The target is an acyl carrier protein from Streptomyces: MSNPTHEQLYDRLVAVLQYLHDAPAEQLTPDATYAGLGVDSLTMVEISLRLERELGVEVTDTELSQDLSLAETVRLIESKLSADGPLHQTTA

The starting design is a helical minibinder of 89 residues: SRFERELRALIIQILALLRILKRAGSDAEIDIIRAEIIRLLRELFRKIEDEVESARERRRYRREVRRILGPDFIVFDALEKRLRRARAQ

This is the structural model for those sequences.
Amino acid sequence: MSNPTHEQLYDRLVAVLQYLHDAPAEQLTPDATYAGLGVDSLTMVEISLRLERELGVEVTDTELSQDLSLAETVRLIESKLSADGPLHQTTA
Amino acid sequence: SRFERELRALIIQILALLRILKRAGSDAEIDIIRAEIIRLLRELFRKIEDEVESARERRRYRREVRRILGPDFIVFDALEKRLRRARAQ
């Protein structure tokens, strides 16, 4: 399987947020930040874990801060998939 | 059950650290305690995801955890905001 597209990653992130955080879908925009959406620290931990499980990327609490936007989160994920993804060998 | 005992043990540890966090005197102490709380939270939510098969039951456990920990996390969130502002300066 090739790496997911930006749009696929963004859609996945929105679905994760809709499951974990009670916010209207119209508020989940690329420029919205987790702080602006009212996402608390407990939910940030859950988001990082679900992203790790679903996408195989390790996203630390330092990297996934409440100040990030959804678009920035997708770019962070893309960066990690390019560096550590299935395209570059998983053993080592 | 063993699963519930393990969850309870993690929650007790997190609560103890949250109480210590309220009394931390420096940003360095806050960072250390905060990191340990996050590590335990990750373990807690990972156990729920791994060992609870029903999505409905996973949501129930998540709600219970938030009910138990929520009051102390107001302080945790306030301290995190302070640390982010200090790093941005």
């Amino acid at each position: 399987m090739s790496n997911p597209t930006h749009e696929q990653l963004y859609d996945r992130l929105v679905a994760v947020l809709q499951y974990l955080h009670d916010a209207p879908a119209e508020q989940l925009t690329p420029d919205a930040t987790y702080a602006g959406l009212g996402v608390d620290s407990l939910t940030m931990v859950e988001i990082s874990l679900r992203l790790e499980r679903e996408l195989g990327v390790e996203v630390t609490d330092t990297e996934l801060s409440q100040d990030l936007s959804l678009a920035e989160t997708v770019r962070l994920i893309e960066s990690k998939l390019s560096a550590d993804g299935p395209l570059h060998q998983t053993t080592a | 059950s063993r699963f519930e005992r393990e969850l309870r043990a993690l929650i007790i540890q997190i609560l103890a650290l949250l109480r210590i966090l309220k009394r931390a005197g420096s940003d360095a102490e806050i960072d250390i305690i905060r990191a340990e709380i996050i590590r335990l939270l990750r373990e807690l939510f990972r156990k729920i995801e791994d060992e609870v098969e029903s999505a409905r039951e996973r949501r129930r456990y998540r709600r219970e955890v938030r009910r138990i920990l929520g009051p102390d996390f107001i302080v945790f969130d306030a301290l995190e905001k302070r640390l982010r502002r200090a790093r941005a300066q």

The site on the target is a largely helical surface where hydrophobic Leu42, Val45 and Leu49 lie among acidic Asp40, Glu46, Glu52 and Asp61, polar Ser41 and Ser48, and basic Arg53. The binder meets it with helices 2 and 3. All structures and effects on binding described here are computed estimates, presumably reasonable but never measured. Each mutant is made from the running best and compared with it, beginning with the starting design. Residues belong to the binder unless identified as the target's.

The first mutant, Lys22Ala, is predicted to be tolerated. Position 22 lies on helix 1, where neither side chain has a lasting contact with the target. Elsewhere, Arg46 settles against target Leu49, to no evident benefit, and the starting design is kept.

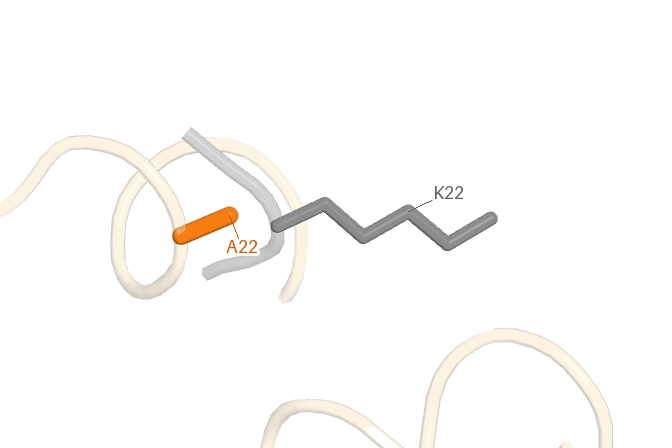
Lys22Ala, with the old side chain in gray and the new in orange; target residues, blue in close-ups, are too distant to appear here. Throughout, dashed lines are the polar contacts of just the one model drawn; a bond that most other predictions lack is treated as absent in the text.

Arg42Ala/Arg84Lys is predicted to weaken binding. On helix 2, Arg42 hydrogen-bonds to target Ser48, lies against target Leu49 and forms a salt bridge with target Glu52, whereas alanine only grazes the surface. On helix 3, Lys84 loses the arginine's salt bridge to target Asp67. Either loss could matter, and this mutant cannot separate them.

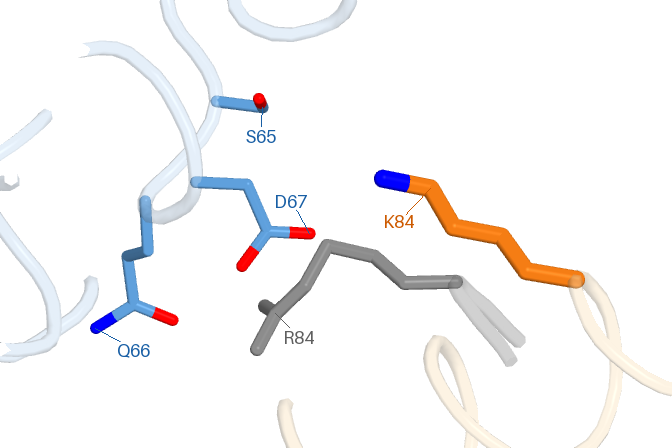
Arg84Lys beside target Ser65, Gln66 and Asp67.

Arg62Asn ranks level with the running best and is not retained. Arg62, on helix 3, rests against target Glu46 and pairs with its charge, while the shorter asparagine scarcely reaches it. That salt bridge seems dispensable here, perhaps because Arg66 also engages target Glu46, or because a new bridge from Glu49 to target Arg53 compensates.

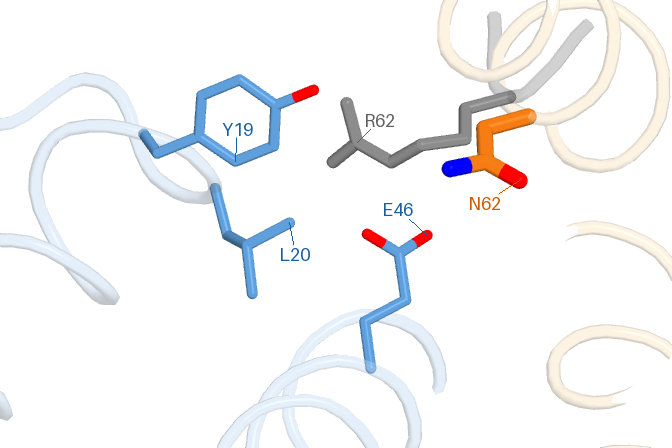
Arg62Asn with target Tyr19, Leu20 and Glu46.

The mutant Ile38Gly/Arg46Thr/Phe76Tyr is predicted to bind more weakly. Thr46, like the arginine, only brushes target Leu49 and Arg53, and Tyr76 keeps the ring contact with target Ser41. The clearest change is that Gly38 gives up the packing of isoleucine against target Asp61. Glycine may also destabilize helix 2, although its effect is not isolated.

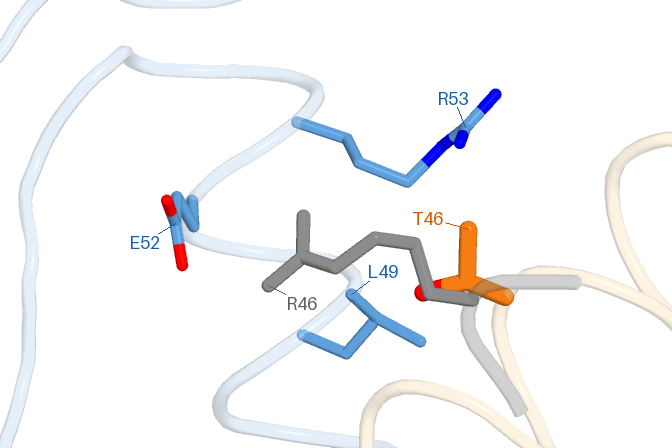
Arg46Thr with target Leu49, Glu52 and Arg53.

Arg46Tyr/Leu69Phe/Arg84Leu ranks lower. Tyr46 leans on target Arg53, while the salt bridge from Asp50 to that arginine disappears. Leu84 loses hold of target Asp67, and Phe69, on helix 3, reaches target Leu42 no better than leucine does. The added packing apparently fails to repay the lost charge pairing.

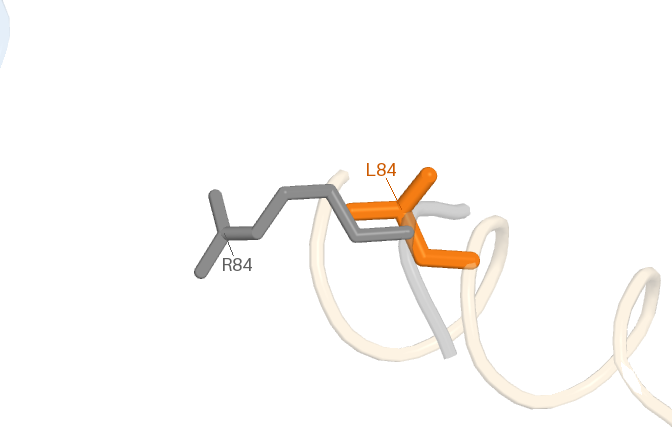
Arg84Leu, with the old binder laid onto the new pose and no target residue near enough to draw.

For Leu41Phe/Arg59Ser/Asp77Phe, predicted binding is essentially unchanged. On helix 2, Phe41 keeps contact with target Leu42 but not target Val45. On helix 3, Ser59 gains a hydrogen bond to target Tyr19, and Phe77 trades hydrogen bonding with target Ser41 for packing against target Asp40 and Leu42. Other contacts shift too, including loss of the bridge from Arg42 to target Glu52. Gains and losses may cancel, and the starting design stays.

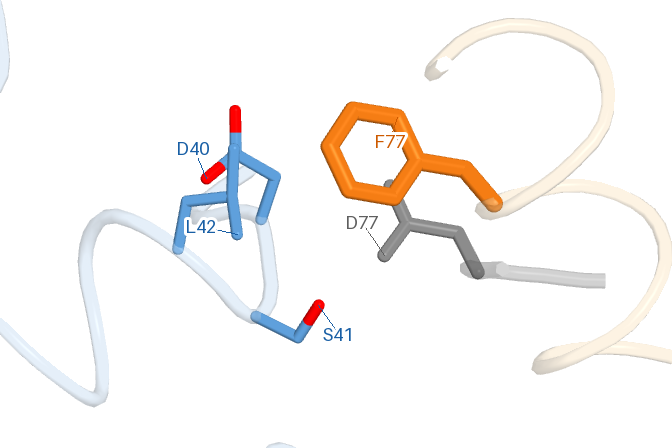
Asp77Phe beside target Asp40, Ser41 and Leu42.

Arg62Phe/Arg66Phe is predicted to be severely damaging. In the running best, Arg66 on helix 3 forms salt bridges with target Asp40 and Glu46, hydrogen-bonds to target Thr43 and lies against target Leu42. The mutant cannot be placed reliably on the target, so its contacts are unknown. Plausibly, replacing both arginines with nonpolar rings leaves this acidic patch without a partner.

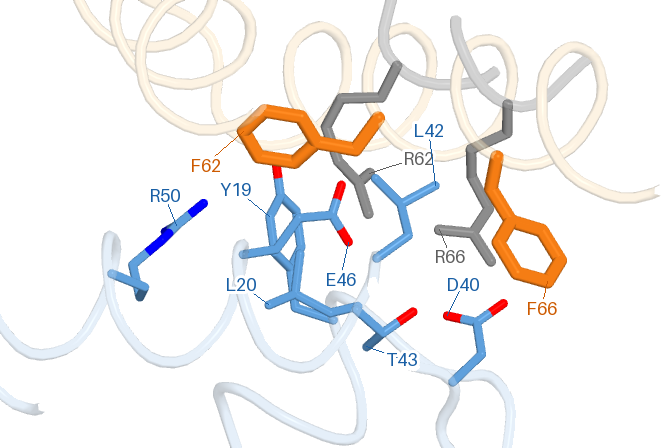
Arg62Phe/Arg66Phe with target residues including Asp40, Leu42, Thr43 and Glu46.

Arg42Lys/Arg66Glu/Arg84His is predicted to weaken binding. Lys42 preserves the polar links to target Ser48 and Glu52, though not the packing against target Leu49, and His84 no longer pairs with target Asp67. Glu66 still touches target Leu42 but brings a negative charge close to target Asp40 and Glu46. Repulsion is a likely contributor, among several.

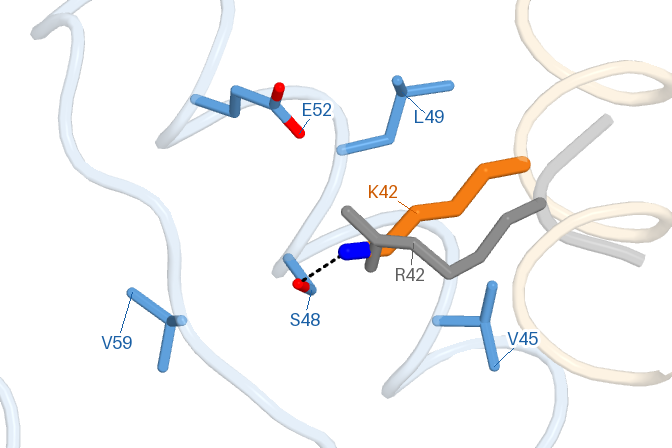
Arg42Lys with target Val45, Ser48, Leu49, Glu52 and Val59.

The single mutation Arg42His ranks lower. Histidine stays against target Leu49 but bonds to neither target Ser48 nor target Glu52, and elsewhere Phe76 slips from target Ser41. Position 42 appears to favor a long, positively charged side chain that can reach these polar groups.

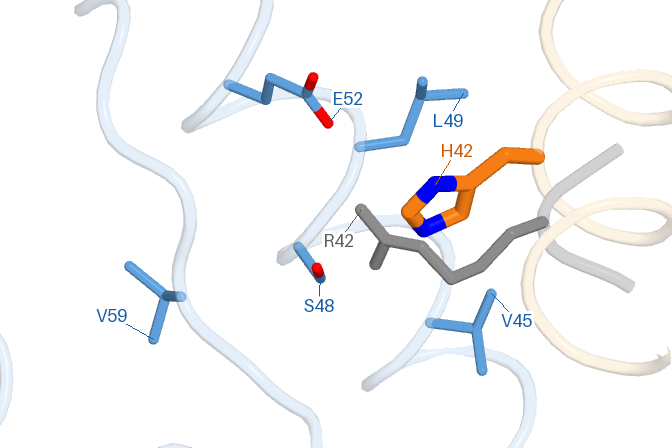
Arg42His with target Val45, Ser48, Leu49, Glu52 and Val59.

Arg84Gln is predicted to be tolerated, without displacing the starting design. Glutamine gives up the packing and salt bridge with target Asp67 and merely skims target Ser65. Since this costs little, the earlier lower-ranking mutants that alter Arg84 probably owe more to their other mutations.

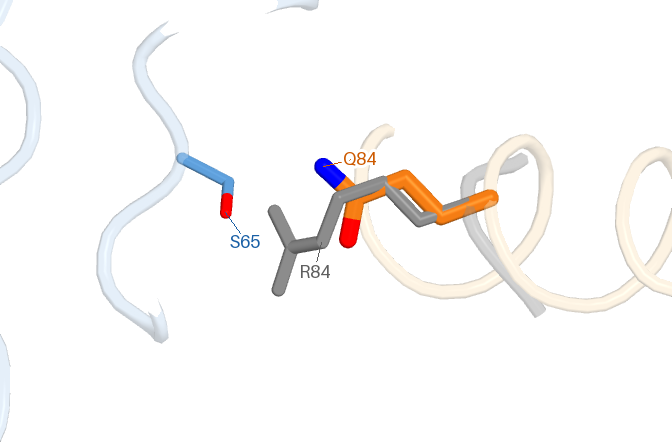
Arg84Gln near target Ser65, with the old binder laid onto the new pose.

Arg62Asn/Arg66Val is predicted to bind much more weakly. Asn62 hydrogen-bonds to target Glu46, but Val66 retains only the contact with target Leu42, abandoning the polar links to target Asp40, Thr43 and Glu46. Because Arg62Asn alone is tolerated, the damage points to Arg66Val, either by itself or through the loss of both arginines together.

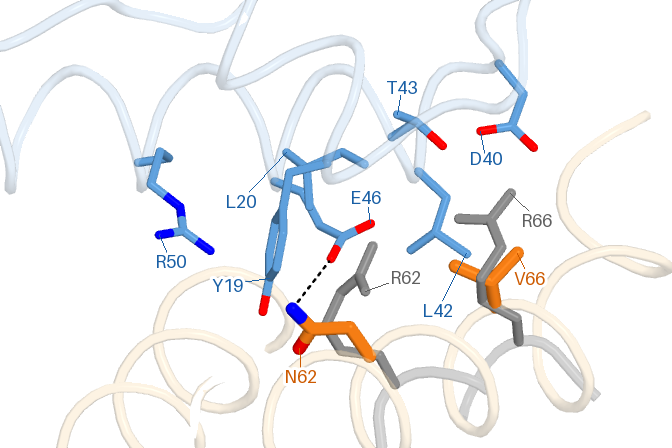
Arg62Asn/Arg66Val with target residues including Asp40, Leu42, Thr43 and Glu46.

Leu41Val/Arg66His is predicted to strengthen binding and becomes the running best. Val41 keeps the contact with target Val45 while drawing back from target Leu42. His66 lies against target Leu42 and Thr43 and hydrogen-bonds to target Glu46. Salt bridges at position 66 are thus apparently unnecessary if the side chain can both pack and donate a hydrogen bond, which phenylalanine, glutamate and valine cannot. Neither mutation is tested alone, so the gain belongs to the pair.

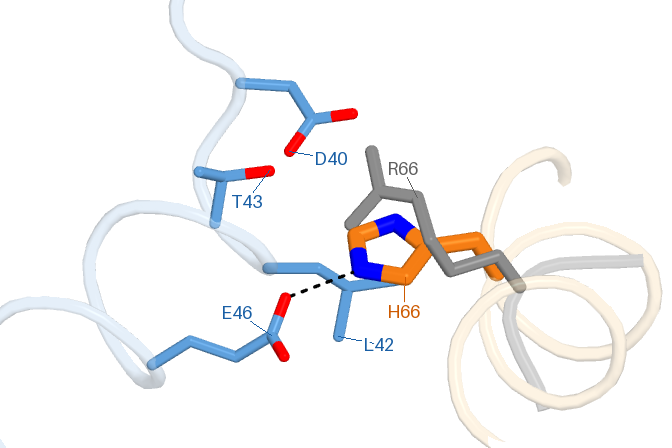
Arg66His with target Asp40, Leu42, Thr43 and Glu46.

Val41Lys ranks far lower and is discarded. Where valine touches target Val45, lysine also reaches target Leu42 and hydrogen-bonds to target Ser41, so the contacts alone do not explain the result. A likely cost is burying a charge beside a hydrophobic patch, at a position that accepts leucine, phenylalanine and valine.

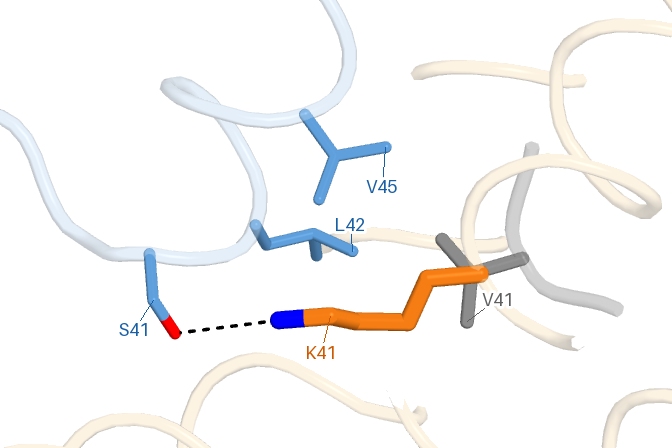
Val41Lys beside target Ser41, Leu42 and Val45.

Glu49Leu is predicted to be advantageous and is carried forward. The glutamate, on helix 2, forms a salt bridge with target Arg50; the leucine instead nestles against target Leu49, Arg50 and Arg53. Arginine has a hydrocarbon stem as well as a charged tip, and covering such nonpolar surface may be worth more here than an ion pair that competes with water.

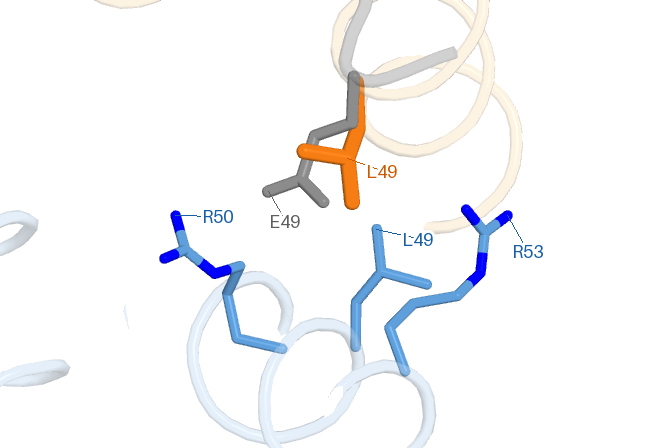
Glu49Leu with target Leu49, Arg50 and Arg53.

With Arg59Gln/Glu64Met/Phe76Tyr, all on helix 3, the design is predicted to bind more tightly, and these mutations join the running best. Glancing contacts become firmer packing, for Gln59 on target Tyr19 and for Tyr76 on target Ser41, although the binder's Leu49 leaves target Arg50. Position 64 has no persistent target contact before or after. The closer fit may explain the gain, but no single mutation can be credited.

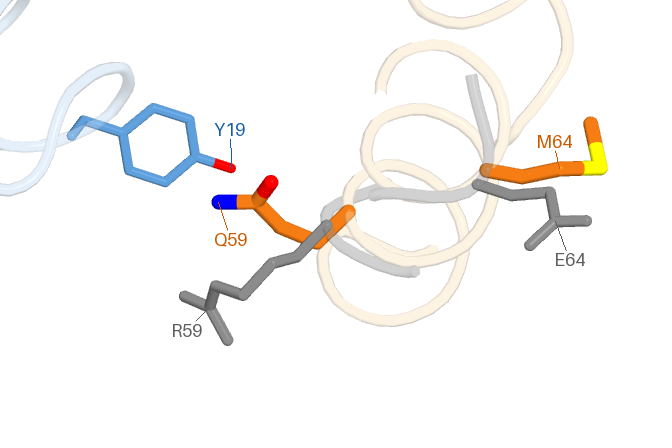
Arg59Gln/Glu64Met, shown with target Tyr19.

Phe73Met leaves predicted binding about the same, and phenylalanine is kept. Its ring, on helix 3, covers target Ser41 and Leu42, whereas methionine contacts only the leucine. A flexible hydrophobic side chain seems an adequate substitute.

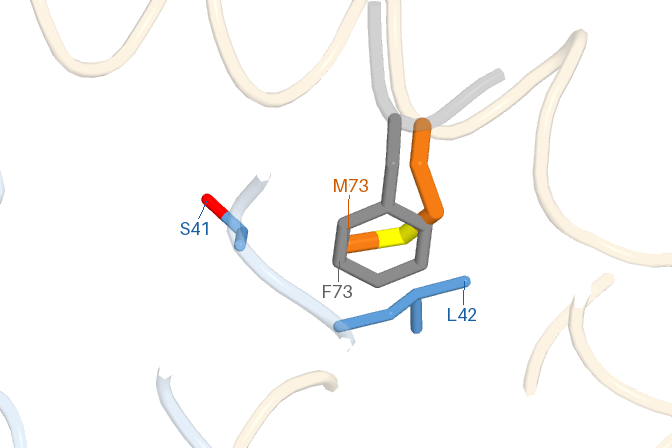
Phe73Met beside target Ser41 and Leu42.

Phe45Trp/Arg62Asn/Asp77Ser is predicted to weaken binding greatly. On helix 2, Trp45 meets target Leu42, Val45 and Glu46 just as phenylalanine does, though its bulk may fit less well. In the running best, Arg62 now packs against target Leu20 and bonds to its backbone, besides bridging to target Glu46; Asn62 offers only a hydrogen bond to that glutamate. Ser77 still bonds to target Ser41 but no longer to its backbone, and Arg84 loses its bridge to target Asp67. The losses may add up, and the earlier tolerance of Arg62Asn need not hold in this background.

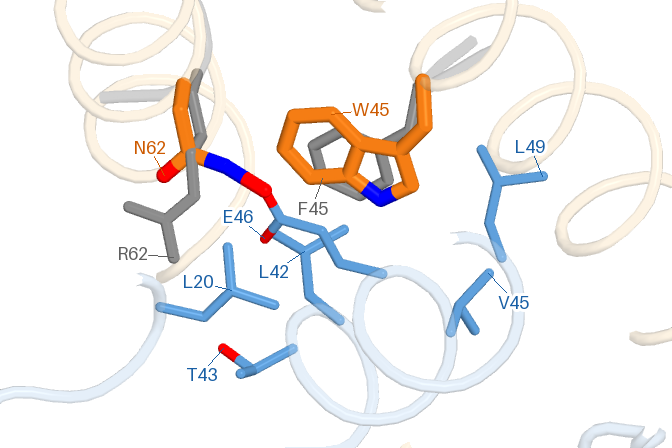
Phe45Trp/Arg62Asn with target residues including Leu20, Leu42, Val45 and Glu46.

The mutant Phe45Val/Arg62Ile/Asp77Tyr ranks far lower. No dependable model of the complex emerges, so only the old contacts offer clues. Valine is probably too small to replace the ring over target Leu42 and Val45, isoleucine cannot pair with target Glu46, and tyrosine is unlikely to reproduce the grip of aspartate on target Ser41.

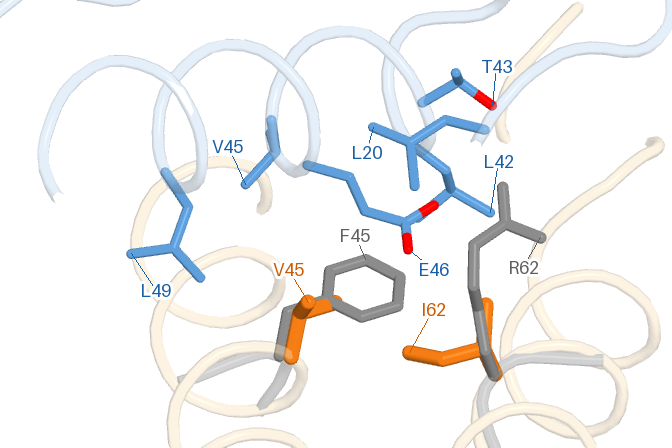
Phe45Val/Arg62Ile, laid onto the earlier design's pose, with target residues including Leu20, Leu42, Val45 and Glu46.

Arg46Ile is predicted to be tolerated but is not adopted. The arginine, on helix 2, makes only slight contact with target Leu49 and Arg53. Isoleucine sits more firmly against target Leu49, but Arg42 loses its hydrogen bond to target Ser48, possibly offsetting the gain.

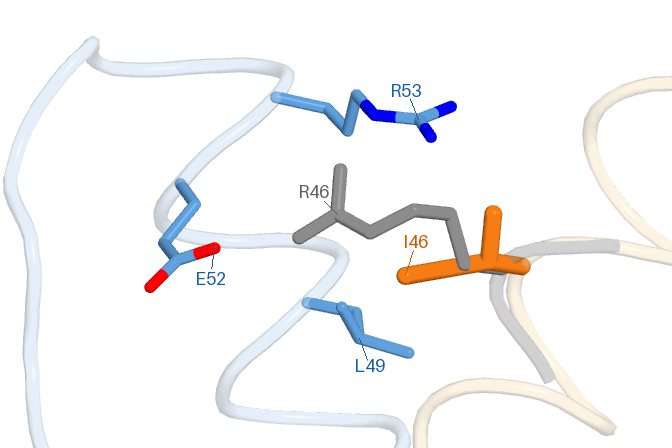
Arg46Ile with target Leu49, Glu52 and Arg53.

The best design overall carries Leu41Val/Glu49Leu/Arg59Gln/Glu64Met/Arg66His/Phe76Tyr. It ranks far higher than the starting design, and its interface is predicted with confidence.

Its sequence is: SRFERELRALIIQILALLRILKRAGSDAEIDIIRAEIIRLVRELFRKILDEVESARERQRYRRMVHRILGPDFIVYDALEKRLRRARAQ

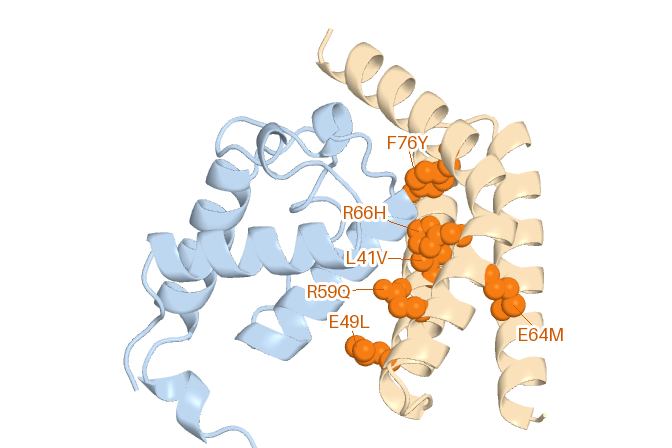
The final complex, with the target in pale blue, the binder in pale orange and side chains that differ from the start as orange spheres.

Against this target, the predictions favor a hydrophobic center bordered by well-placed polar groups. Ile38, Val41, Phe45, Leu69 and Phe73 cover the patch formed by target Leu42 and Val45, with methionine an acceptable alternative at position 73. On helix 2, position 42 is best served by arginine, which spans target Ser48, Leu49 and Glu52. Leucine is preferred to glutamate at position 49, where it rests on target Arg53 while Asp50 supplies the opposite charge.

On helix 3, the predictions favor hydrogen-bond donors facing target Glu46, as provided by Arg62 and His66. Gln59 against target Tyr19 and Tyr76 against target Ser41 are supported as part of a group of mutations. Asp77 also bonds to that serine, although phenylalanine is tolerated there in one combination. Toward the edges, Arg34 pairs with target Asp61 but is untested, and the bridge from Arg84 to target Asp67 appears dispensable.

The clearest things to avoid are lysine at position 41 and a short side chain at position 42. Combined mutations also argue against an acidic or purely nonpolar residue at position 66, and against replacing Phe45, Arg62 and Asp77 together.